# Mutating a minibinder against a Lachnospiraceae DUF4315 family protein

The target is a DUF4315 family protein from Lachnospiraceae.

Target sequence: MNRKIKKYLEEIDKTEKKMVELQAYLKGIKAALKEEENNEIIRSIRSKHYNSKELLEVLSGIQNGTVVLSKTGEIQKIEVKKEEPRNERLEKNM

Starting binder sequence: SNEDIEAILDLAKEFFKSLKKKDYKKAEKVINEAKEKKDEVVESLEKQGDLEEASLMKQIYEIIISMMEDNLEAALN

Here is the predicted structure of the unmutated complex.
Amino acid sequence: MNRKIKKYLEEIDKTEKKMVELQAYLKGIKAALKEEENNEIIRSIRSKHYNSKELLEVLSGIQNGTVVLSKTGEIQKIEVKKEEPRNERLEKNM
Amino acid sequence: SNEDIEAILDLAKEFFKSLKKKDYKKAEKVINEAKEKKDEVVESLEKQGDLEEASLMKQIYEIIISMMEDNLEAALN
């Protein structure tokens, strides 16, 4: 077998194994982020002291993706000018 | 009513704490507790004649329970 061909085949295999490892690591980070986001959502709701009508509106918005948790931990309505609600994390939180 | 909101938020907090620990048996138990609490809260409000509040509370509990169920399903898969 050509030594260069063997070398490149081994490097491809090594790289593919690293990709699998990184994908598993990324999945773990996304899960941890989701757990922390869920805690911040609960805390933000409590801090706002919503009545039942207000809370139902907020929860419905979270469920349908029109309400999100900001980077600062504040509950915010998604602006109409954006294409769509951000990713599946918002749909799966609370 | 404020107490009923705090109760479901406490249950949600316990649920996500259980998911973080990967204690899926406890997480499922918390969901069942939330369902039982929903029926109790709704029945109590209906007996008091507070039908609008009963409807609001039912919907609030159902959304939070559905979110917990979806998160448990995602964690198991």
């Amino acid at each position: 077998m050509n030594r260069k061909i063997k070398k490149y085949l081994e490097e491809i295999d090594k790289t593919e194994k690293k990709m699998v490892e990184l994908q598993a690591y990324l999945k773990g980070i996304k899960a941890a982020l989701k757990e922390e986001e869920n805690n911040e959502i609960i805390r933000s709701i409590r801090s706002k002291h919503y009545n039942s009508k207000e809370l139902l509106e907020v929860l419905s918005g979270i469920q349908n993706g029109t309400v999100v948790l900001s980077k600062t931990g504040e509950i915010q309505k998604i602006e109409v000018k954006k294409e769509e609600p951000r990713n599946e994390r918002l749909e799966k939180n609370m | 009513s404020n107490e009923d909101i705090e109760a479901i938020l406490d249950l949600a907090k316990e649920f996500f704490k259980s998911l973080k620990k990967k204690d899926y048996k406890k997480a499922e138990k918390v969901i069942n507790e939330a369902k039982e609490k929903k029926d109790e809260v709704v029945e109590s409000l209906e007996k008091q004649g507070d039908l609008e509040e009963a409807s609001l509370m039912k919907q609030i509990y159902e959304i939070i329970i559905s979110m917990m169920e979806d998160n448990l399903e995602a964690a198991l898969n």

Nothing here comes from a binding experiment; every structure and every outcome is a computed prediction.

## 1. Q59Y

Gln59, on the binder's third helix, rests against the target's Leu56, and Q59Y makes it aromatic. The verdict: probably a much worse binder, so the starting design remains the baseline, the best design so far. Tyrosine still touches Leu56, so the contacts don't explain the drop. Glutamine's flexibility or polar amide may matter here.

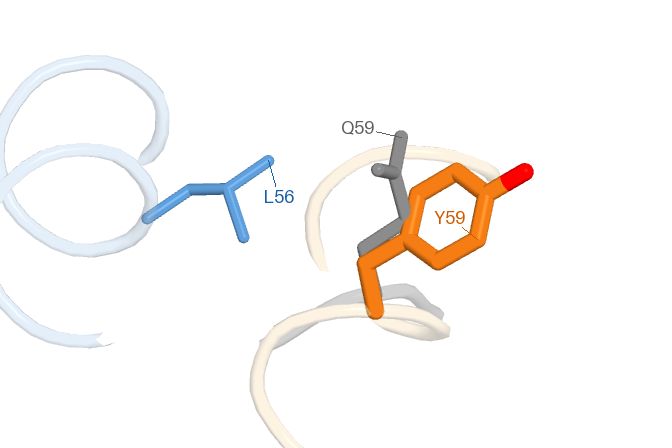
Q59Y beside the target's Leu56, with the old side chain in gray, the new one in orange and target residues in blue. Only one of the repeated predictions is pictured each time, with dashes for its possible hydrogen bonds; the text follows the consensus of the predictions, so the two can differ.

## 2. E52K

E52K reverses the charge of the binder's Glu52, a third-helix residue with no consistent target contact. Judged against the baseline, the predicted hold is neither firmer nor looser. Lysine finds no lasting partner either, which may be why its charge goes unnoticed. Glu52 stays.

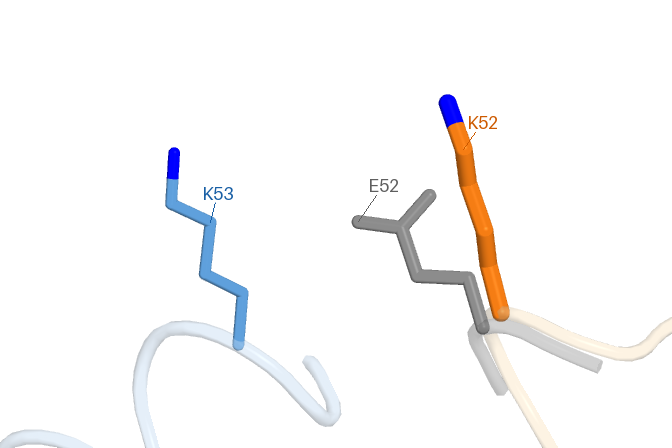
E52K near the target's Lys53.

## 3. L56I

The binder's own Leu56, also on helix 3, lies against the target's Ser52 and Lys53. L56I appears to have no effect on predicted binding and is set aside. Isoleucine keeps those contacts and reaches the target's Leu56, while binder Met67 loses target Gln63. The spot seems tolerant of a change in branching.

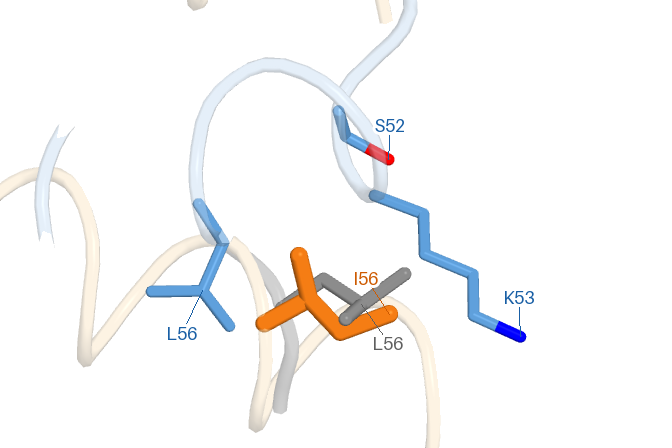
L56I with the target's Ser52, Lys53 and Leu56.

## 4. I5V

I5V shortens Ile5, which sits early in the binder's first helix and touches the target's Leu55. Carrying it, the design is predicted to bind no differently from the baseline. Valine still reaches Leu55, so the extra carbon is probably dispensable. With nothing gained, Ile5 remains.

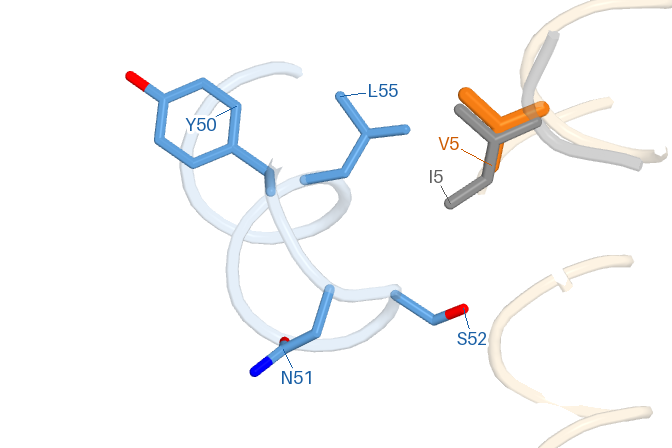
I5V with the target's Tyr50, Asn51, Ser52 and Leu55.

## 5. L9M

Leu9, on binder helix 1, nestles against the target's Ile45 and Arg46. With L9M, the design may well bind less avidly in the model, and the mutation is dropped.

Methionine keeps both partners and adds the target's Leu55. Elsewhere some contacts form and others go, including binder Met67 against target Ile62. A longer reach is no guarantee of a better fit: compact, branched leucine may fill this space better than a flexible chain.

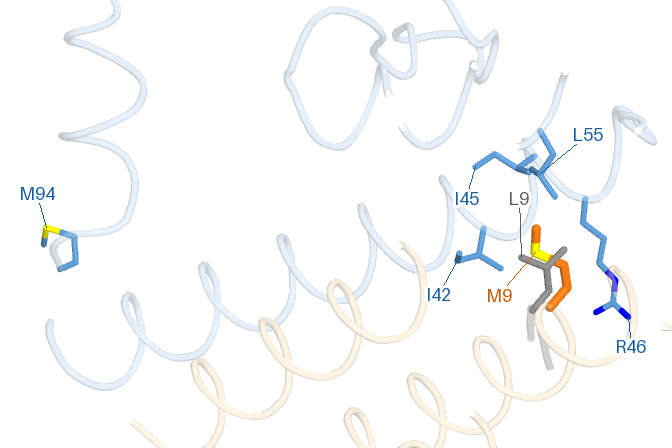
L9M among the target's Ile42, Ile45, Arg46, Leu55 and Met94.

## 6. F16S

F16S strips the ring from Phe16, a helix 1 residue contacting the target's Asn38 and Met94. The call on this one: probably a neutral change, and it is not kept. Serine hydrogen-bonds to target Asn39, and binder Ala12 and Leu19 pick up target Ile42 and Glu35 respectively. These gains may offset the lost ring in a fairly polar neighborhood.

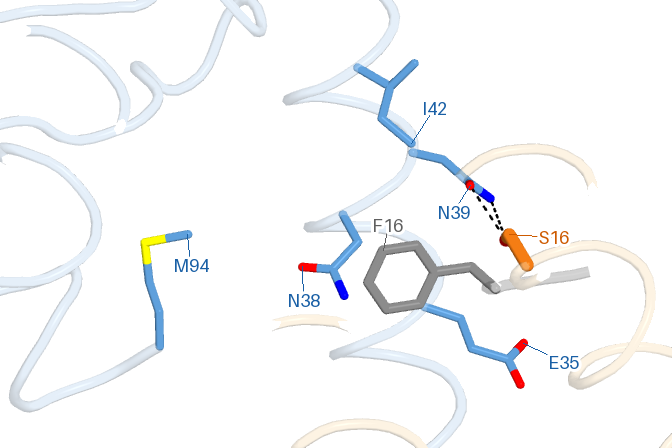
F16S with the target's Glu35, Asn38, Asn39, Ile42 and Met94.

## 7. E53R

Glu53, on binder helix 3, hydrogen-bonds to the target's Ser52, and E53R makes it long and positive. Against the baseline, the modelled grip is far looser, so Glu53 stays.

Arginine also bonds to Ser52, so the loss of that bond cannot be the cause. Among other shifts, binder Ile60 loses its hydrophobic contact with target Leu59. Extra bulk, or a positive charge near the target's Lys53, could be unsettling the fit.

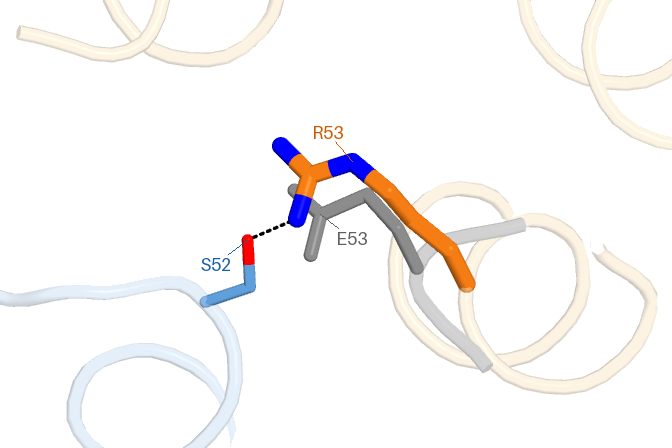
E53R beside the target's Ser52.

## 8. N71E

Late in binder helix 3, Asn71 hydrogen-bonds to the target's Lys34 and to the backbone of its Lys92. N71E appears to impair predicted binding and is discarded.

Glutamate touches both lysines and forms a salt bridge with Lys34, but the backbone bond disappears. An amide can donate a hydrogen bond and a carboxylate cannot, so perhaps an exposed ion pair is poor compensation.

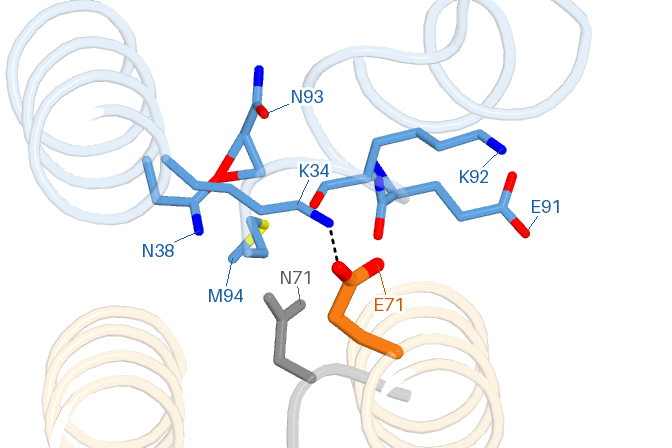
N71E with the target's Lys34, Asn38, Glu91, Lys92, Asn93 and Met94.

## 9. Q59V

Q59V puts a small hydrophobic residue in place of binder Gln59, the neighbor of target Leu56. The variant is probably a far weaker binder than the baseline, which stands. Valine keeps the Leu56 contact, just as tyrosine did. Since small and large replacements both fare badly, bulk alone is an unlikely explanation.

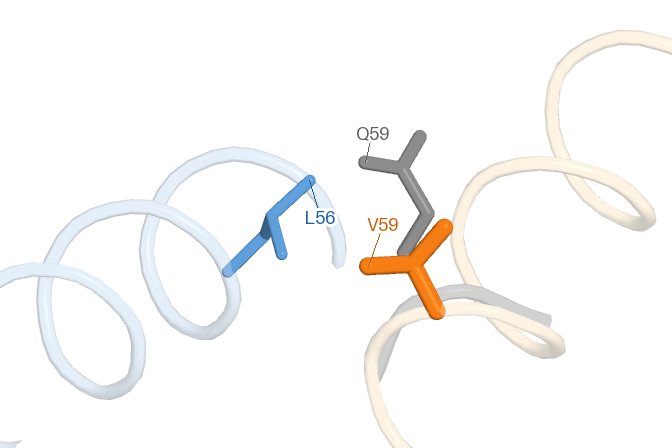
Q59V against the target's Leu56.

## 10. Q59F

Q59F replaces the same glutamine, next to target Leu56, with a nonpolar ring. The design may well bind far less avidly, going by the prediction, and Gln59 is retained.

No reliable bound arrangement emerges, so there are no new contacts to read. Tyrosine, valine and phenylalanine all lack glutamine's amide and flexibility, either of which could be what this position needs.

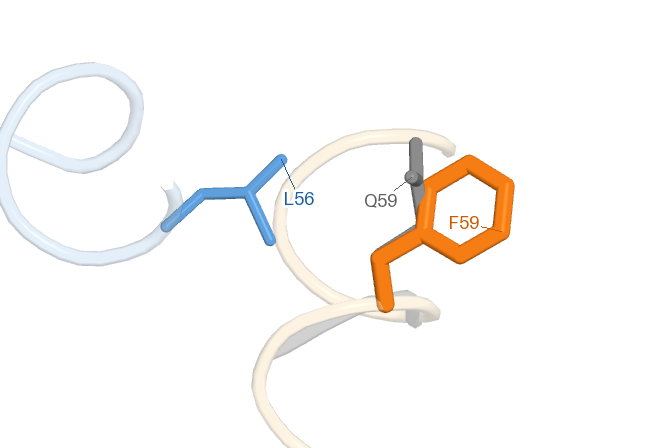
Q59F shown with the target's Leu56.

## 11. K13Y

Lys13, on binder helix 1, places its positive charge close to the target's positive Arg46. K13Y comes out as probably neutral and is not adopted. The charge conflict is gone, but tyrosine only grazes target Ile42, and binder Met67 loses target Ile62 and Gln63. Removing the repulsion with this residue seems not to be enough.

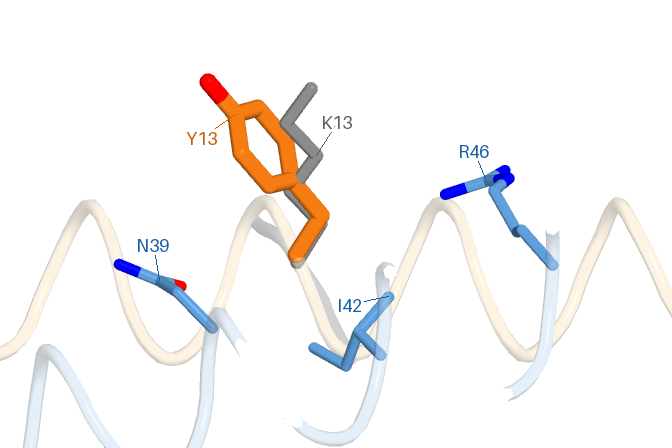
K13Y with the target's Asn39, Ile42 and Arg46.

## 12. L9D

L9D puts an acid where binder Leu9 meets the target's Ile45 and Arg46. Compared with the baseline, the computed hold is much looser, and the mutation is rejected.

The variant has no trustworthy docked position. An acid near arginine sounds attractive, but this one would probably be buried against Ile45, losing both its water and leucine's hydrophobic packing. Together with L9M, this suggests that shape and nonpolar character both count.

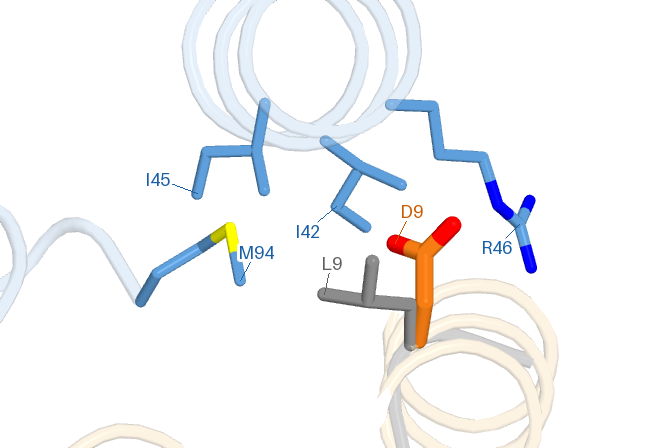
L9D, laid onto the earlier design's pose, with the target's Ile42, Ile45, Arg46 and Met94.

## 13. K13D

K13D reverses the charge of binder Lys13, which still sits near the target's Arg46. It appears to improve predicted binding, and the variant becomes the new baseline.

Asp13 forms a salt bridge with Arg46, an arginine that binder Glu6 and Asp10 also engage. Binder Leu9 and Ala12 settle onto target Ile42, and Leu9 gains a backbone hydrogen bond with Arg46, though a few contacts farther along are lost, including binder Phe16 with target Met94. Tyrosine also removed the like charge and gained nothing overall, so the benefit likely comes from turning repulsion into attraction.

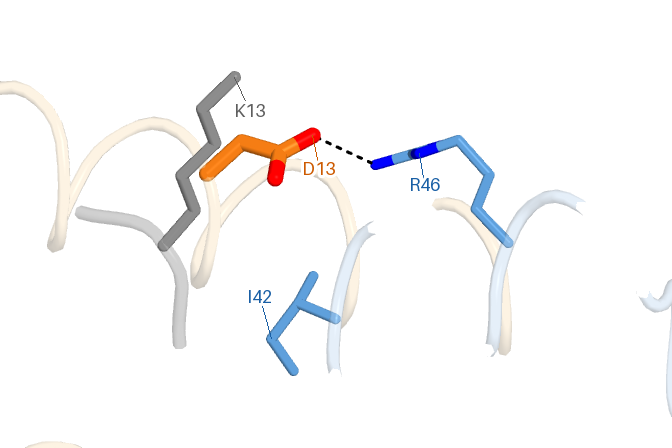
K13D with the target's Ile42 and Arg46.

## 14. E6D

On the K13D baseline, E6D shortens Glu6, a helix 1 acid salt-bridged to the target's Arg46. The resulting binder is probably no stronger or weaker, and Glu6 stays. Aspartate only brushes Arg46. With binder Asp10 and Asp13 available to that arginine, this particular bridge may be expendable.

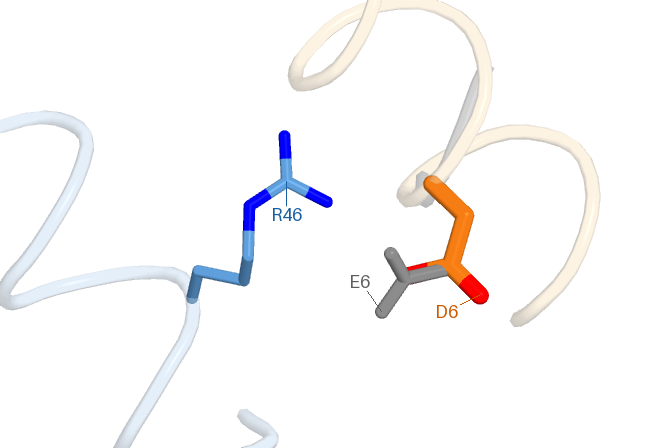
E6D beside the target's Arg46.

## 15. L56A

L56A cuts binder Leu56, which leans on the target's Ser52 and Lys53, down to a methyl group. The model suggests it may well bind just as before, so the baseline is unchanged.

Alanine makes only glancing contact with target Ser52 and Leu56. Binder Ile5 picks up Ser52, and binder Glu52 loses a salt bridge to Lys53 that is present in the current baseline. As with L56I, the exact side chain seems to matter little.

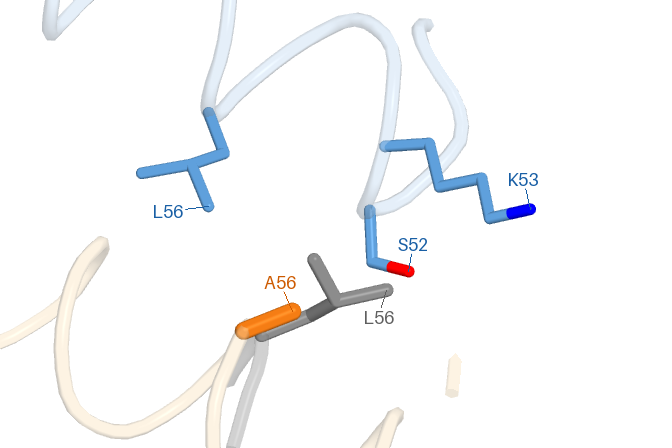
L56A with the target's Ser52, Lys53 and Leu56.

## 16. F16Y

In the current baseline, binder Phe16 lies against the target's Glu35, Asn38 and Asn39, and F16Y adds a hydroxyl to its ring. The verdict: probably a better binder, making K13D+F16Y the baseline.

Tyrosine keeps those partners and also reaches target Ile42. Binder Asn71 trades a hydrogen bond to the backbone of target Glu35 for one to Asn38. A ring with a polar tip plausibly suits this mixed surface, although no hydrogen bond from the hydroxyl itself shows up. Serine's earlier result also hints that a hydroxyl is acceptable here.

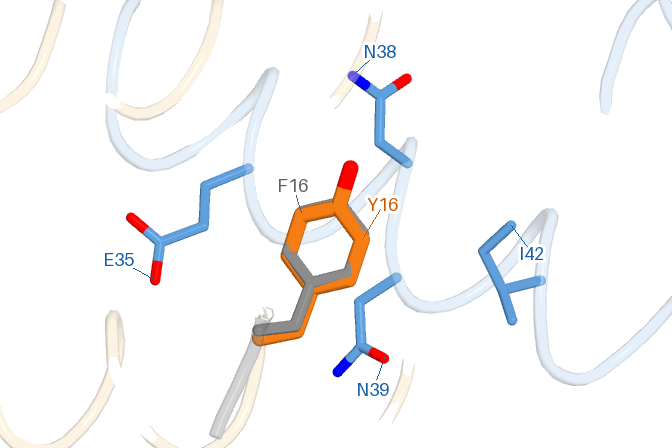
F16Y with the target's Glu35, Asn38, Asn39 and Ile42.

## 17. Y16R

Y16R replaces the binder's new Tyr16, which spans the target's Glu35, Asn38, Asn39 and Ile42. Judged against the baseline, the expected hold is looser, so tyrosine stays.

Arginine touches Glu35 and hydrogen-bonds to Asn39, but it gives up Asn38 and Ile42 and makes no salt bridge. Binder Leu19 also loses Glu35, and binder Asn71 shifts from Asn38 to the backbone of target Ala31. A flexible, charged chain probably covers this patch less well than tyrosine does.

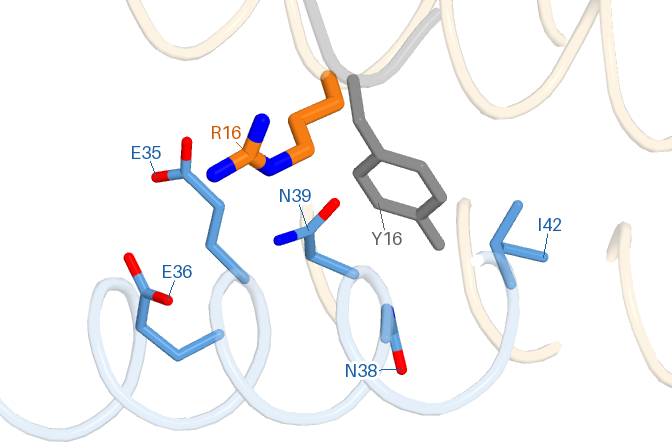
Y16R with the target's Glu35, Glu36, Asn38, Asn39 and Ile42.

## 18. K21A

K21A trims Lys21, a helix 1 residue of the binder with no persistent target contact. It appears to leave predicted binding unaffected and is not carried forward. Alanine makes no regular contact either, as fits a position outside the interface.

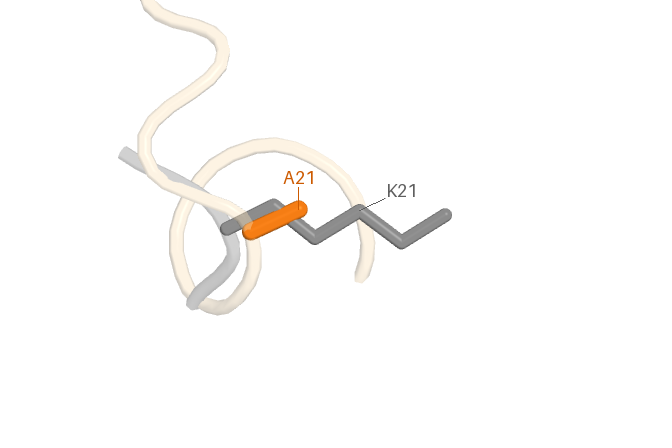
K21A, with no target residue close enough to be drawn.

## What the predictions favor

The best design overall is K13D+F16Y, which is predicted to bind better than the starting design and has a confidently modelled interface.

Final binder sequence: SNEDIEAILDLADEFYKSLKKKDYKKAEKVINEAKEKKDEVVESLEKQGDLEEASLMKQIYEIIISMMEDNLEAALN

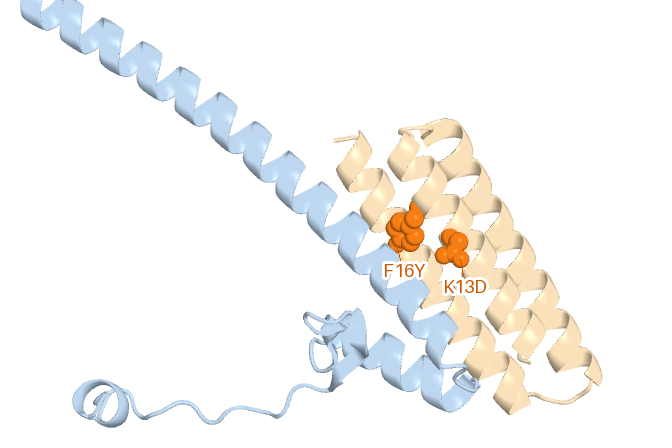
The final complex, with the target in pale blue, the binder in pale orange and the side chains changed by K13D+F16Y as orange spheres.

On binder helix 1, the predictions favor acids around the target's Arg46, supplied by Glu6, Asp10 and Asp13. Position 13 does better with aspartate than with lysine, whereas position 6 accepts either acid. Between them, position 9 wants leucine against the target's Ile42, Ile45 and Arg46; methionine does worse and aspartate far worse. At position 16, tyrosine is the best residue tried for the patch running from target Glu35 to Ile42.

On helix 3, binder Ile60, Ile63 and Ile64 form a hydrophobic face against the target's Leu59, with Ile60 also reaching Leu55 and Leu56. These were never mutated, so their importance is inferred from the structure. The polar residues around them are best left as they are: Glu53 by target Ser52, Gln59 by target Leu56, and Asn71, which ends up bonded to target Asn38. Binder positions 5, 21, 52 and 56 tolerate the changes tried without gaining from them.

The predictions argue against an acid at binder position 9 or 71, arginine at 16 or 53, and aromatic residues or valine at 59. They also warn against trusting a single contact, since several variants keep or add one and are still expected to bind less well.